Interviewer: What makes this site hard? The target is an RNase III domain-containing protein from a candidate-phyla bacterium, and the patch to be covered mixes greasy and aromatic side chains with both acidic and basic ones. A binder has to bury the first kind without leaving the charges badly matched. The binder is a 72-residue minibinder. Here are the starting sequences.

Target: MSYIRQAFYHPSYTNEQGWDRTKSNEVLEYLGDAVYELIVRKIIWERYPDKDEGWQTQKKNEFTNQRFQAELSRRNHLTDNLHLGRGEEMSGGKDKDSILAQTLEALVGAIFLEYGYDYTEELLKRMLDEYLGSGEDRN

Starting binder: QLTPVEIAKRMAKRNPKLSKLIKKAIELESDEEDEDVIFLLSLIANAFIIGSGDPSDEDIEDYEEFKKAIKQ

Predicted structure:
């Protein structure tokens, strides 16, 4: 199983299958959390060189919070491939921001492991373009 | 009918900014058109159309053709 496929196996699903916990997306999320934040911080560092650390931290938080990550997951249709256990699915797990944010970070971790940092950074930049380059930032 | 990979290559030829992402995805998995490559190309194409701001009619047509091809 590739890391990309593993990113879509929620622990509720792998537990039902009797799979080892290391086969769920949880371990990829662990790595992807750091990779995603590093990339977002670097993008903001590059785009707003005249803003201080506090401003940059607040700007970074706009893209690293759970609600935003869930929105990004929805816009990229990540739920179409998501595997949940029956209980989680019946409780609407594919609509839970926590699960969608987890899936995004797990995918970022997976892409990082298979394709490296530079590729992951470029892909995430494309996914974030609409949110970062608007003239609204000047107001 | 064109395969998802062939459509992605056509998009890459028209859009140099996309070329690196698509080329690398295909190159690393070049001997196989497996589900992971198709998924990654889908993610790249979707991000490009959404993030472009003003995609050409040809890019929109390619994206729609790509989506149809992966559903088959």
């Amino acid at each position: 199983m590739s890391y990309i496929r593993q990113a879509f196996y929620h622990p509720s699903y792998t537990n039902e299958q009797g799979w080892d916990r290391t086969k769920s997306n949880e371990v990829l999320e662990y790595l992807g959390d750091a990779v995603y934040e590093l990339i977002v911080r670097k993008i903001i560092w590059e785009r707003y060189p005249d803003k201080d650390e506090g401003w940059q931290t607040q700007k970074k938080n706009e893209f690293t919070n759970q609600r935003f990550q869930a929105e990004l997951s929805r816009r990229n249709h990540l739920t179409d491939n998501l595997h949940l256990g029956r209980g989680e699915e019946m409780s609407g797990g594919k609509d839970k921001d926590s699960i969608l944010a987890q899936t995004l970070e797990a995918l970022v971790g997976a892409i990082f492991l298979e394709y490296g940092y530079d590729y992951t950074e470029e892909l995430l930049k494309r996914m974030l373009d609409e949110y970062l380059g608007s003239g609204e930032d000047r107001n | 009918q064109l395969t998802p990979v062939e459509i992605a290559k056509r998009m890459a030829k028209r859009n140099p900014k996309l070329s690196k992402l698509i080329k690398k995805a295909i190159e690393l998995e070049s001997d196989e058109e497996d589900e992971d490559v198709i998924f990654l190309l889908s993610l790249i194409a979707n991000a490009f159309i959404i993030g472009s701001g003003d995609p050409s009619d040809e890019d929109i047509e390619d994206y729609e053709e790509f989506k149809k091809a992966i559903k088959q």

Designer: Two binder helices do most of the work. In helix 2, Leu21, Lys24 and Leu28 lie along the target's Tyr115, Tyr119, Glu122 and Leu123. In helix 3, Asp36 pairs with the target's Arg5 and hydrogen-bonds to its Ser2, Phe39 fills a pocket lined by Ile4, Phe8, Asn81 and Leu107, and Leu43, Asn46 and Ala47 cover Arg75, Asn76, Arg126 and Met127. Structures and outcomes alike are a model's computed reading of the interface, not laboratory results.

Interviewer: The first mutant puts phenylalanine in place of Ala25, in helix 2, and threonine in place of Glu35, in helix 3. Is it a poorer binder than the incumbent?

Designer: Yes, a much poorer binder, by prediction. In the incumbent, Ala25 grazes the target's Tyr115 and Tyr119, and Glu35 lies near its Arg5. The mutant has no reliably predicted placement. Phenylalanine may be too bulky for that spot, and threonine gives up a negative charge near an arginine, but the pair can't be separated. The starting design remains the incumbent.

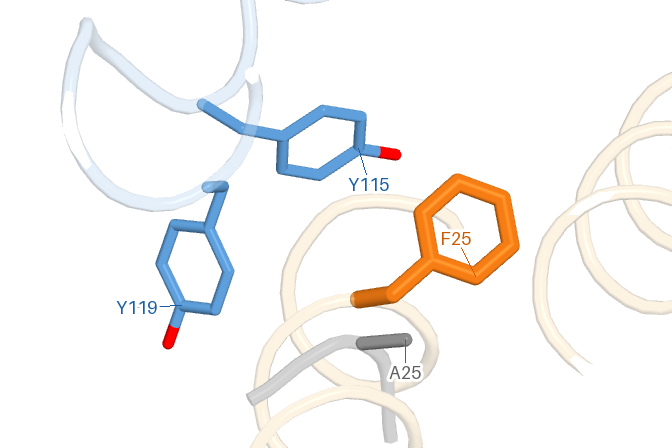
Phenylalanine in place of the binder's Ala25, near the target's Tyr115 and Tyr119; the old side chain is gray, the new one orange and the target's residues blue. In every panel, a dashed line is a polar contact in that particular model; the text counts only contacts that most of the models share.

Interviewer: Next, tyrosine in place of Gly51, in the loop after helix 3. Does that mutation favour or disfavour binding?

Designer: It disfavours binding, the model predicts. Gly51 only skims the target's Asp129 and Glu130. Tyr51 lies against the target's Arg75 and hydrogen-bonds to its backbone, yet binder Leu21 loses Leu123 and binder Ile50 loses Arg75. The new contact perhaps comes at the expense of older ones. The incumbent is unchanged.

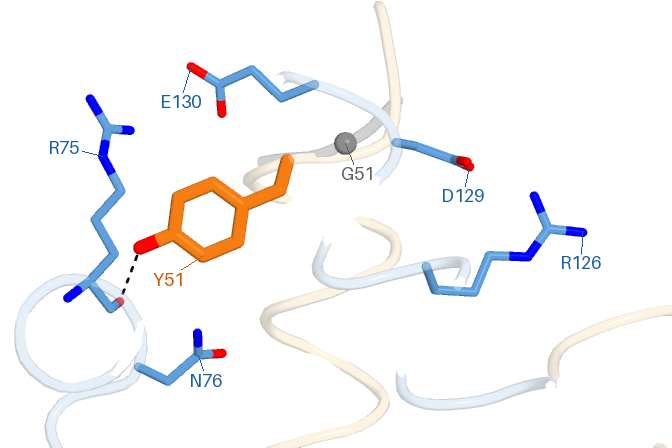
Tyrosine in place of the binder's Gly51, with the target's Arg75, Asn76, Arg126, Asp129 and Glu130.

Interviewer: Now threonine in place of Leu43, in the middle of helix 3. An upgrade?

Designer: No, a steep downgrade in the predictions. Leu43 nestles against the target's Asn76, Leu123 and Met127; with Thr43 the model finds no dependable pose. Threonine is smaller and more polar, so it probably fills this greasy spot poorly. The starting design still leads.

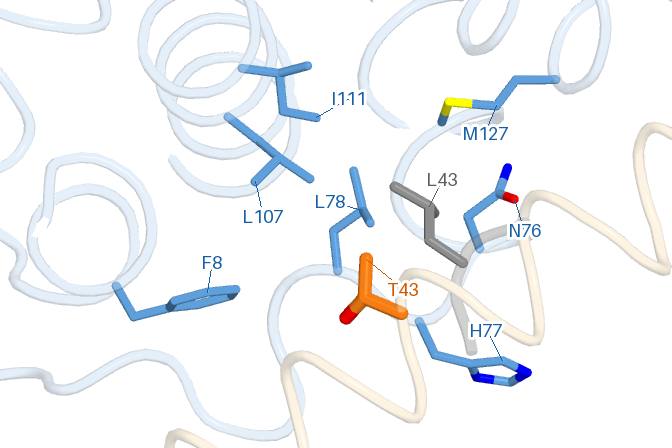
Threonine in place of the binder's Leu43, with the target's Phe8, Asn76, His77, Leu78, Leu107, Ile111 and Met127.

Interviewer: Back to position 25, with valine in place of Ala25 and nothing else. What does it do to affinity?

Designer: It raises the predicted affinity. Where alanine only grazes the target's tyrosines, Val25 makes firm contact with Tyr119, and binder Ile50 gains contact with the target's Glu130. A modest increase in greasy surface seems to suit the aromatic ring. This mutant becomes the incumbent, so Val25 is carried forward.

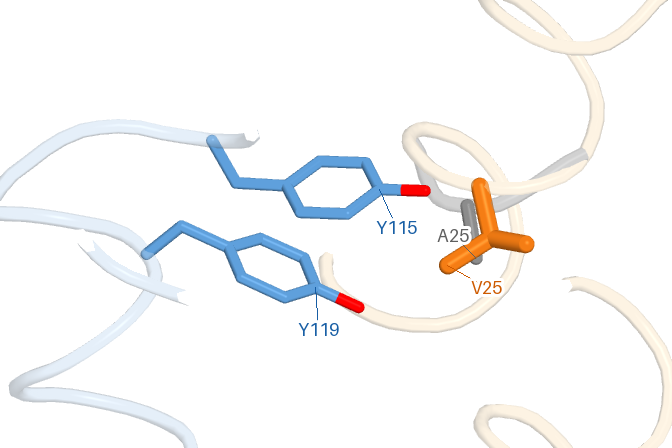
Valine in place of the binder's Ala25, beside the target's Tyr115 and Tyr119.

Interviewer: On that background, leucine replaces Phe39 and arginine replaces Asn46, both in helix 3. Stronger, weaker or no change?

Designer: Weaker, and by a wide margin, as modelled. Leu39 keeps the target's Ile4, Phe8 and Asn81 but loses Leu107. Asn46 hydrogen-bonds to the target's Asn76 and to the backbone of Arg75; Arg46 keeps the backbone bond but loses the one to Asn76, and sits close to Arg75, where like charges may repel. A new salt bridge from binder Asp34 to the target's Arg5 doesn't compensate. The Val25 design stays the incumbent.

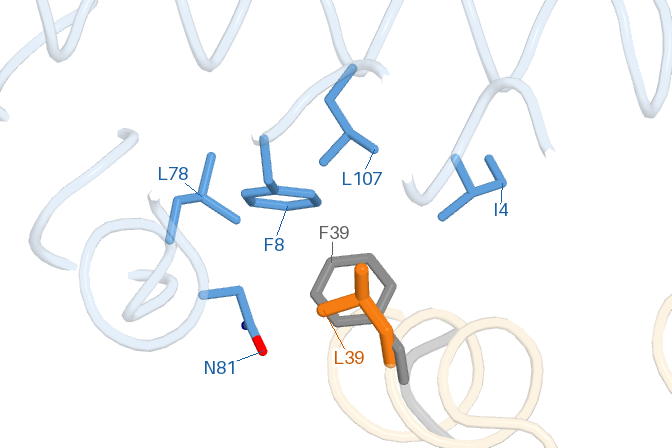
Leucine in place of the binder's Phe39, with the target's Ile4, Phe8, Leu78, Asn81 and Leu107.

Interviewer: Take leucine in place of Phe39 by itself. Is it likely to strengthen binding?

Designer: No, it probably weakens it, though less severely than the pair does. That suggests arginine at 46 adds harm of its own. Leu39 again loses the target's Leu107, and binder Ile50 loses Glu130, while Asp34 again reaches Arg5. The smaller, non-aromatic side chain likely fills the pocket less well. The incumbent holds.

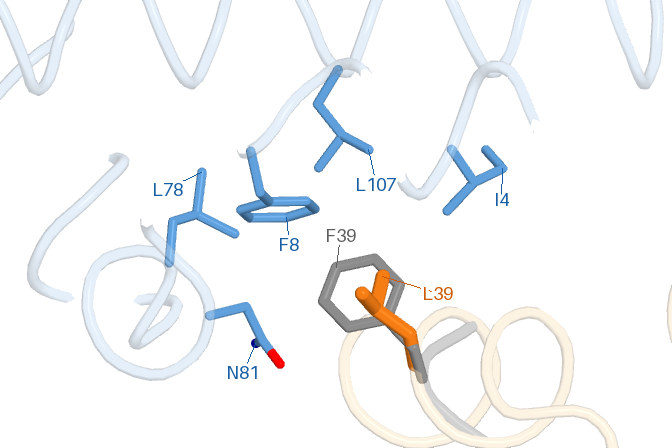
Leucine alone in place of the binder's Phe39, with the target's Ile4, Phe8, Leu78, Asn81 and Leu107.

Interviewer: The next mutant has aspartate in place of Glu29, in the loop before helix 3, and isoleucine in place of Asp36, near that helix's start. Is it a poorer binder than the incumbent?

Designer: Yes, far poorer in the predictions. Glu29's hydrogen bond to the target's Tyr115 is gone, though Asp29 forms a salt bridge with Arg5. Ile36 touches the target's Ile4, Arg5 and Phe8, but can't replace Asp36's hydrogen bond to Ser2 or its salt bridge to Arg5. Losing that polar pairing may be costly, though the two mutations can't be told apart. Neither is kept.

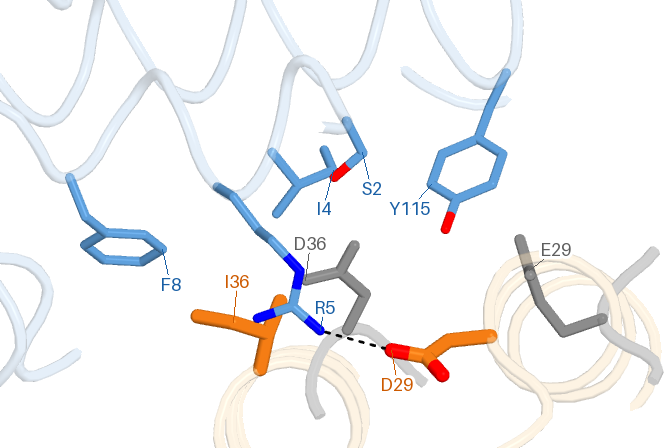
Isoleucine in place of the binder's Asp36 and aspartate in place of its Glu29, with the target's Ser2, Ile4, Arg5, Phe8 and Tyr115.

Interviewer: Methionine in place of Leu43 keeps that position greasy. Does it favour binding?

Designer: It strongly disfavours binding, according to the model. Leu43 touches the target's Asn76 and Met127 in the incumbent; Met43 shifts to Leu78 and Leu123. Elsewhere, binder Glu35 loses its salt bridge to Arg5 and Phe39 loses Ile4. Methionine is also hydrophobic, so polarity doesn't explain this; its different shape might, but the contacts don't settle it. Leu43 stays.

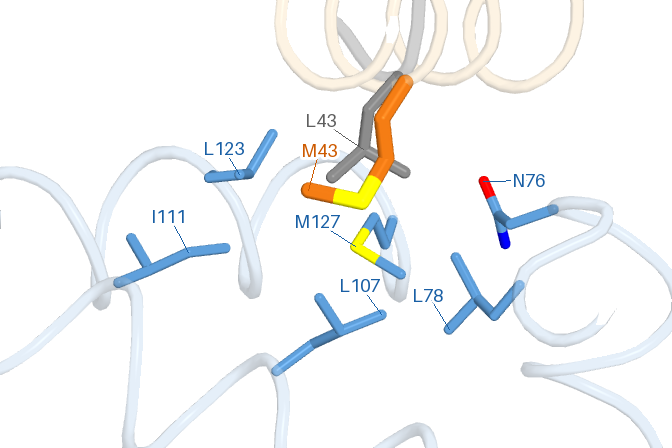
Methionine in place of the binder's Leu43, with the target's Asn76, Leu78, Leu107, Ile111, Leu123 and Met127.

Interviewer: Aspartate in place of Ala47, in helix 3, faces the target's Arg126. An upgrade?

Designer: No, a large downgrade, by prediction. Asp47 does form a salt bridge with Arg126 and still touches Met127, as Ala47 does. But neighbouring Asn46 loses its hydrogen bond to the target's Asn76, and Ile50 loses Glu130. Perhaps a charged group is a poor fit beside Met127. The incumbent is unchanged.

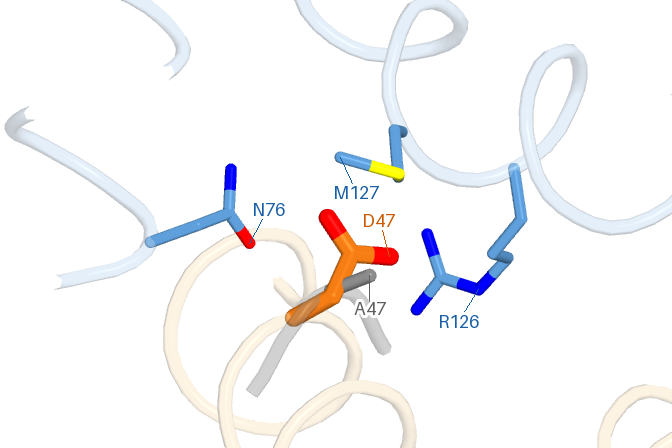
Aspartate in place of the binder's Ala47, with the target's Asn76, Arg126 and Met127.

Interviewer: Then a double mutant: glutamate in place of Asn46 and isoleucine in place of Ala47. What happens to affinity?

Designer: It drops sharply in the predictions, and the model can't place the mutant with confidence. Asn46's hydrogen bonds to Asn76 and to Arg75's backbone can't be counted on, nor can Ala47's contacts with Arg126 and Met127. Isoleucine's extra bulk may be a problem, but glutamate could equally be at fault. The Val25 design remains the incumbent.

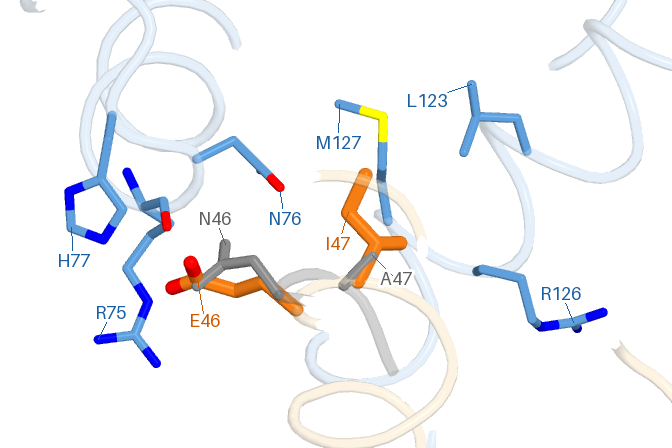
Isoleucine in place of the binder's Ala47 and glutamate in place of its Asn46, laid onto the earlier design's pose, with the target's Arg75, Asn76, His77, Leu123, Arg126 and Met127.

Interviewer: Now tyrosine in place of Lys17, in helix 2, together with leucine in place of Phe39. Which bin?

Designer: Weaker binder, by a large predicted margin. Tyr17 settles against the target's Arg126, which Lys17 only brushes, but Leu39 again misses Leu107, and binder Leu40 loses Ile4. The leucine mutation alone does less damage, so tyrosine doesn't rescue it and probably makes matters worse; the contacts don't show why. Neither is carried forward.

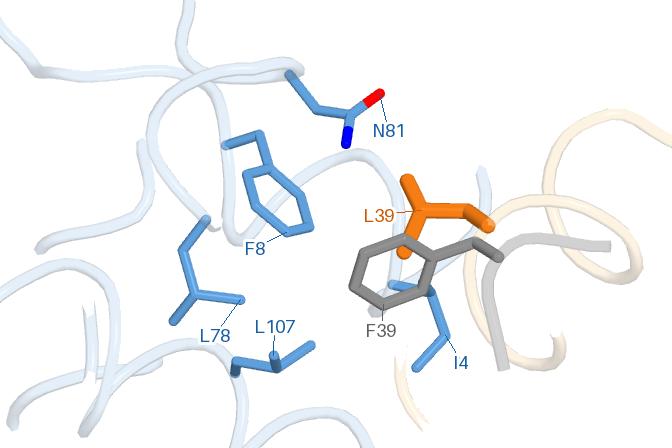
Leucine in place of the binder's Phe39, made alongside tyrosine at 17, with the target's Ile4, Phe8, Leu78, Asn81 and Leu107.

Interviewer: Asparagine in place of Gly51 is smaller than the tyrosine tried there. Is it likely to strengthen binding?

Designer: No, it probably weakens it a great deal. Asn51 makes only glancing contact with the target, around Arg75, Arg126 and Glu130. Meanwhile binder Glu35 loses its salt bridge to Arg5, Phe39 loses Ile4 and Ile50 loses Arg75. Even a modest side chain may be unwelcome in this loop. Gly51 stays.

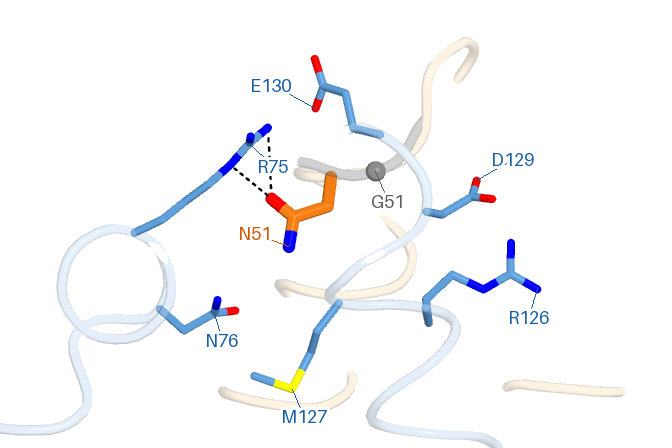
Asparagine in place of the binder's Gly51, with the target's Arg75, Asn76, Arg126, Met127, Asp129 and Glu130.

Interviewer: Asparagine in place of Glu29 comes with histidine in place of Ala47. Is this mutant poorer than the incumbent?

Designer: Yes, much poorer, as computed, with no trustworthy placement on the target. Glu29's hydrogen bond to Tyr115 and Ala47's contacts with Arg126 and Met127 are both put at risk. Histidine is far larger than alanine, which may matter, but the blame can't be divided. The incumbent holds.

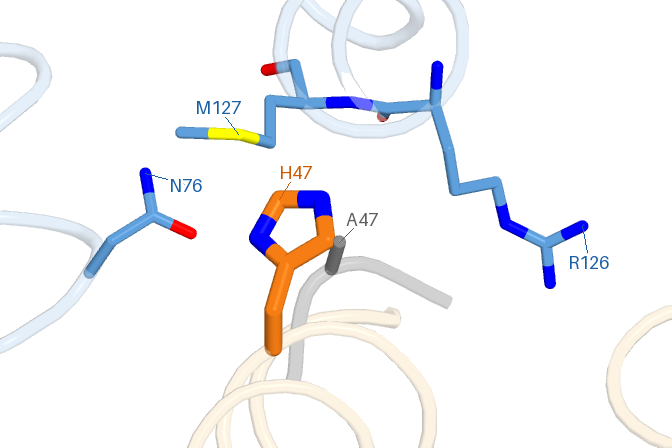
Histidine in place of the binder's Ala47, with the target's Asn76, Arg126 and Met127.

Interviewer: Tyrosine in place of Ala47, alone. Does it favour or disfavour binding?

Designer: It strongly disfavours binding in the predictions, and again the pose is lost. Ala47 sits snugly against the target's Arg126 and Met127, so a large aromatic ring probably doesn't fit. Here no second mutation shares the blame. Ala47 stays.

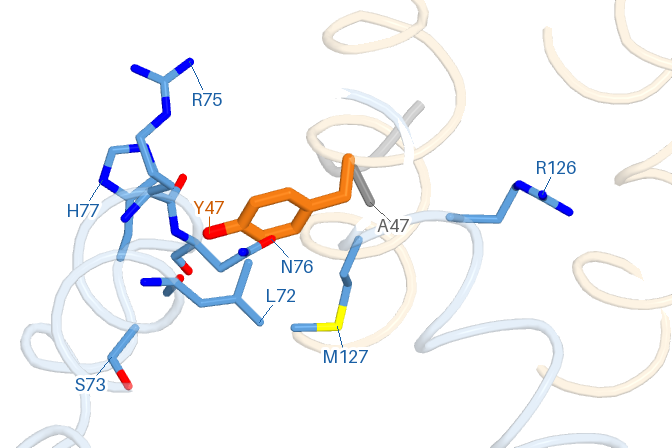
Tyrosine in place of the binder's Ala47, laid onto the earlier design's pose, with the target's Leu72, Ser73, Arg75, Asn76, His77, Arg126 and Met127.

Interviewer: Near the end of helix 3, arginine in place of Ile50. An upgrade?

Designer: Yes, a predicted upgrade. Ile50 already touches the target's Arg75 and Glu130. Arg50 keeps both contacts and adds a salt bridge to Glu130, which plausibly outweighs the like charge of nearby Arg75. Binder Phe39 also gains Leu78. The incumbent now carries Val25 and Arg50.

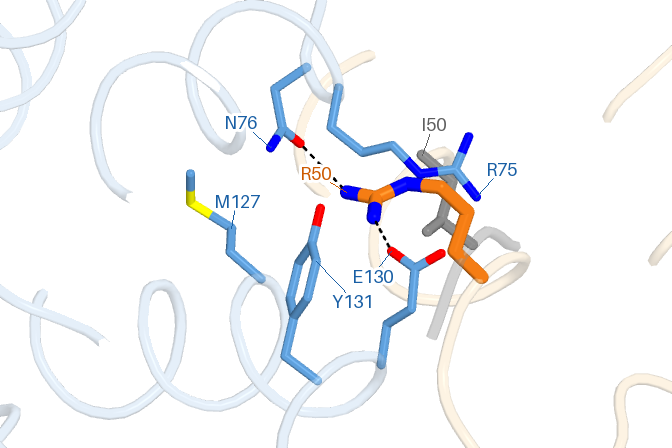
Arginine in place of the binder's Ile50, with the target's Arg75, Asn76, Met127, Glu130 and Tyr131.

Interviewer: From there, arginine in place of Asn46 and lysine in place of the new Arg50. What does this do to affinity?

Designer: It lowers the predicted affinity severely. Arg46 loses the hydrogen bond to the target's Asn76 while keeping the one to Arg75's backbone. Lys50 keeps the positive charge but hardly reaches Glu130, so that salt bridge disappears. Both changes look unhelpful, but their shares can't be separated. Asn46 and Arg50 stay in the incumbent.

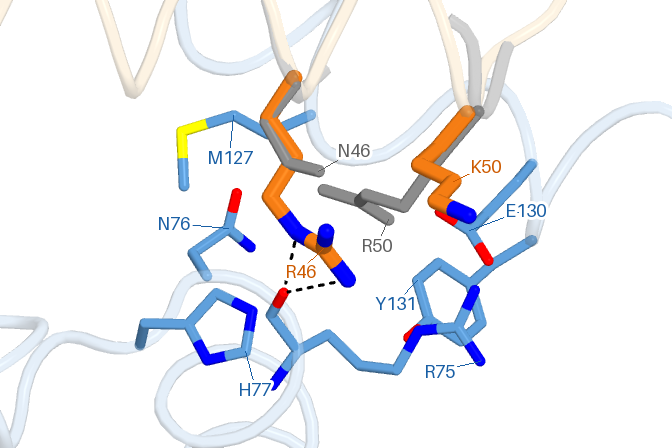
Arginine in place of the binder's Asn46 and lysine in place of its Arg50, with the target's Arg75, Asn76, His77, Met127, Glu130 and Tyr131.

Interviewer: Two mutations in helix 2: alanine in place of Ser19 and lysine in place of Leu28. Which bin?

Designer: Stronger binder, by prediction. Leu28 rests on the target's Tyr115. Lys28 keeps that contact and adds a salt bridge to Glu114 and a hydrogen bond to its backbone. Position 19 has no steady target contact either way, so the opposite charges at 28 and 114 are the likelier source of the gain, though the mutations aren't tested apart. Both join the incumbent.

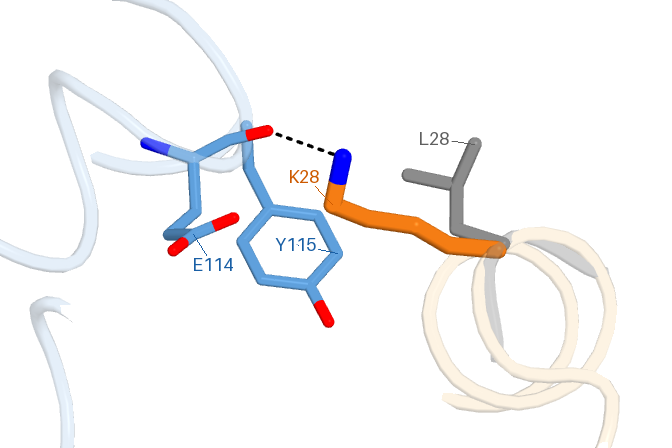
Lysine in place of the binder's Leu28, with the target's Glu114 and Tyr115.

Interviewer: Next, glutamate in place of Leu18, in helix 2, and leucine in place of Glu32, in the loop between the helices. Likely to strengthen binding?

Designer: No, it probably weakens it. Glu18 gains a salt bridge to the target's Arg126, and binder Glu29 regains a hydrogen bond to Tyr115, so the listed contacts don't explain the loss. Neither original side chain steadily touches the target. The incumbent stays.

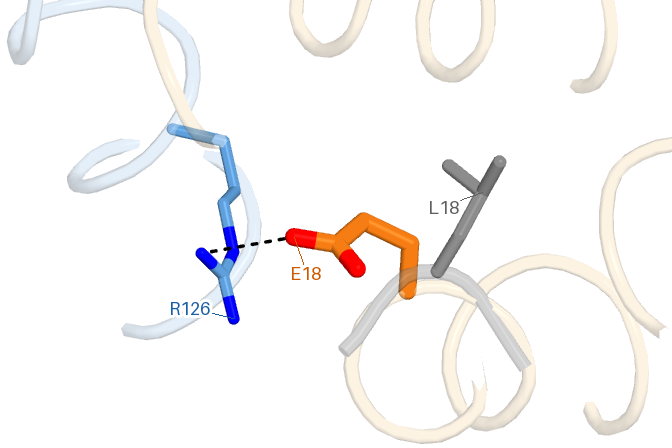
Glutamate in place of the binder's Leu18, with the target's Arg126.

Interviewer: And leucine in place of Glu32 alone: a poorer binder than the incumbent?

Designer: No, an equivalent binder, as modelled. Residue 32 has no steady target contact before or after. Glu29 gains its bond to Tyr115, while Lys28 loses its bond to Glu114's backbone and Phe39 loses Ile4. With this mutation roughly neutral, the previous mutant's loss probably traces to glutamate at 18. Glu32 is kept.

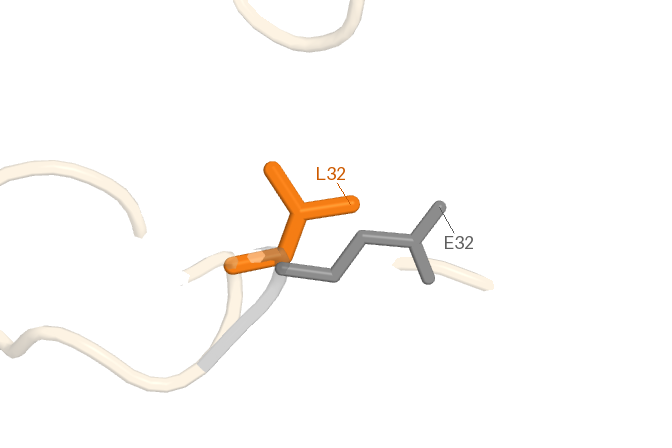
Leucine in place of the binder's Glu32, with no target residue close enough to be drawn.

Interviewer: So which design comes out on top?

Designer: The incumbent with Ala19, Val25, Lys28 and Arg50, which is predicted to be far better than the start.

Final binder: QLTPVEIAKRMAKRNPKLAKLIKKVIEKESDEEDEDVIFLLSLIANAFIRGSGDPSDEDIEDYEEFKKAIKQ

Its modelled interface is confident. Lys28 holds the target's Glu114, Glu35 pairs with Arg5, and Asp36 hydrogen-bonds to Ser2. Arg50 still lies along Arg75, but its salt bridge to Glu130 isn't among the final contacts, so that explanation deserves some caution.

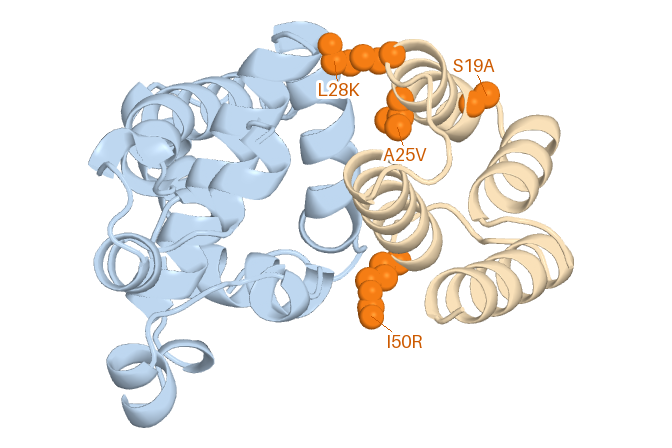
The whole final complex, with the target pale blue, the binder pale orange and the side chains that differ from the start shown as orange spheres.

Interviewer: What, then, does this target want from a binder?

Designer: The predictions favor a greasy core in helix 3. Phenylalanine at 39 suits the pocket around the target's Ile4, Phe8 and Leu107 better than leucine does, and leucine at 43 beats both threonine and methionine. Position 47 wants to stay small: aspartate and tyrosine each fail alone, and isoleucine and histidine fail in pairs. Asparagine at 46 looks worth keeping for its hydrogen bonds to Asn76 and Arg75's backbone, although its replacements are only tried in company.

Around that core, charge should match the target locally. Lysine at 28 suits Glu114, arginine at 50 is favored over isoleucine, and an acid at 36 seems to suit Ser2 and Arg5, with the doubt that its replacement is tested only in a pair. At 25, valine improves on alanine, while phenylalanine fails alongside another change. Glycine at 51 is best left alone. The thing to avoid is chasing a single new contact: the salt bridge from aspartate at 47 and the hydrogen bond from tyrosine at 51 both come with a worse predicted interface overall.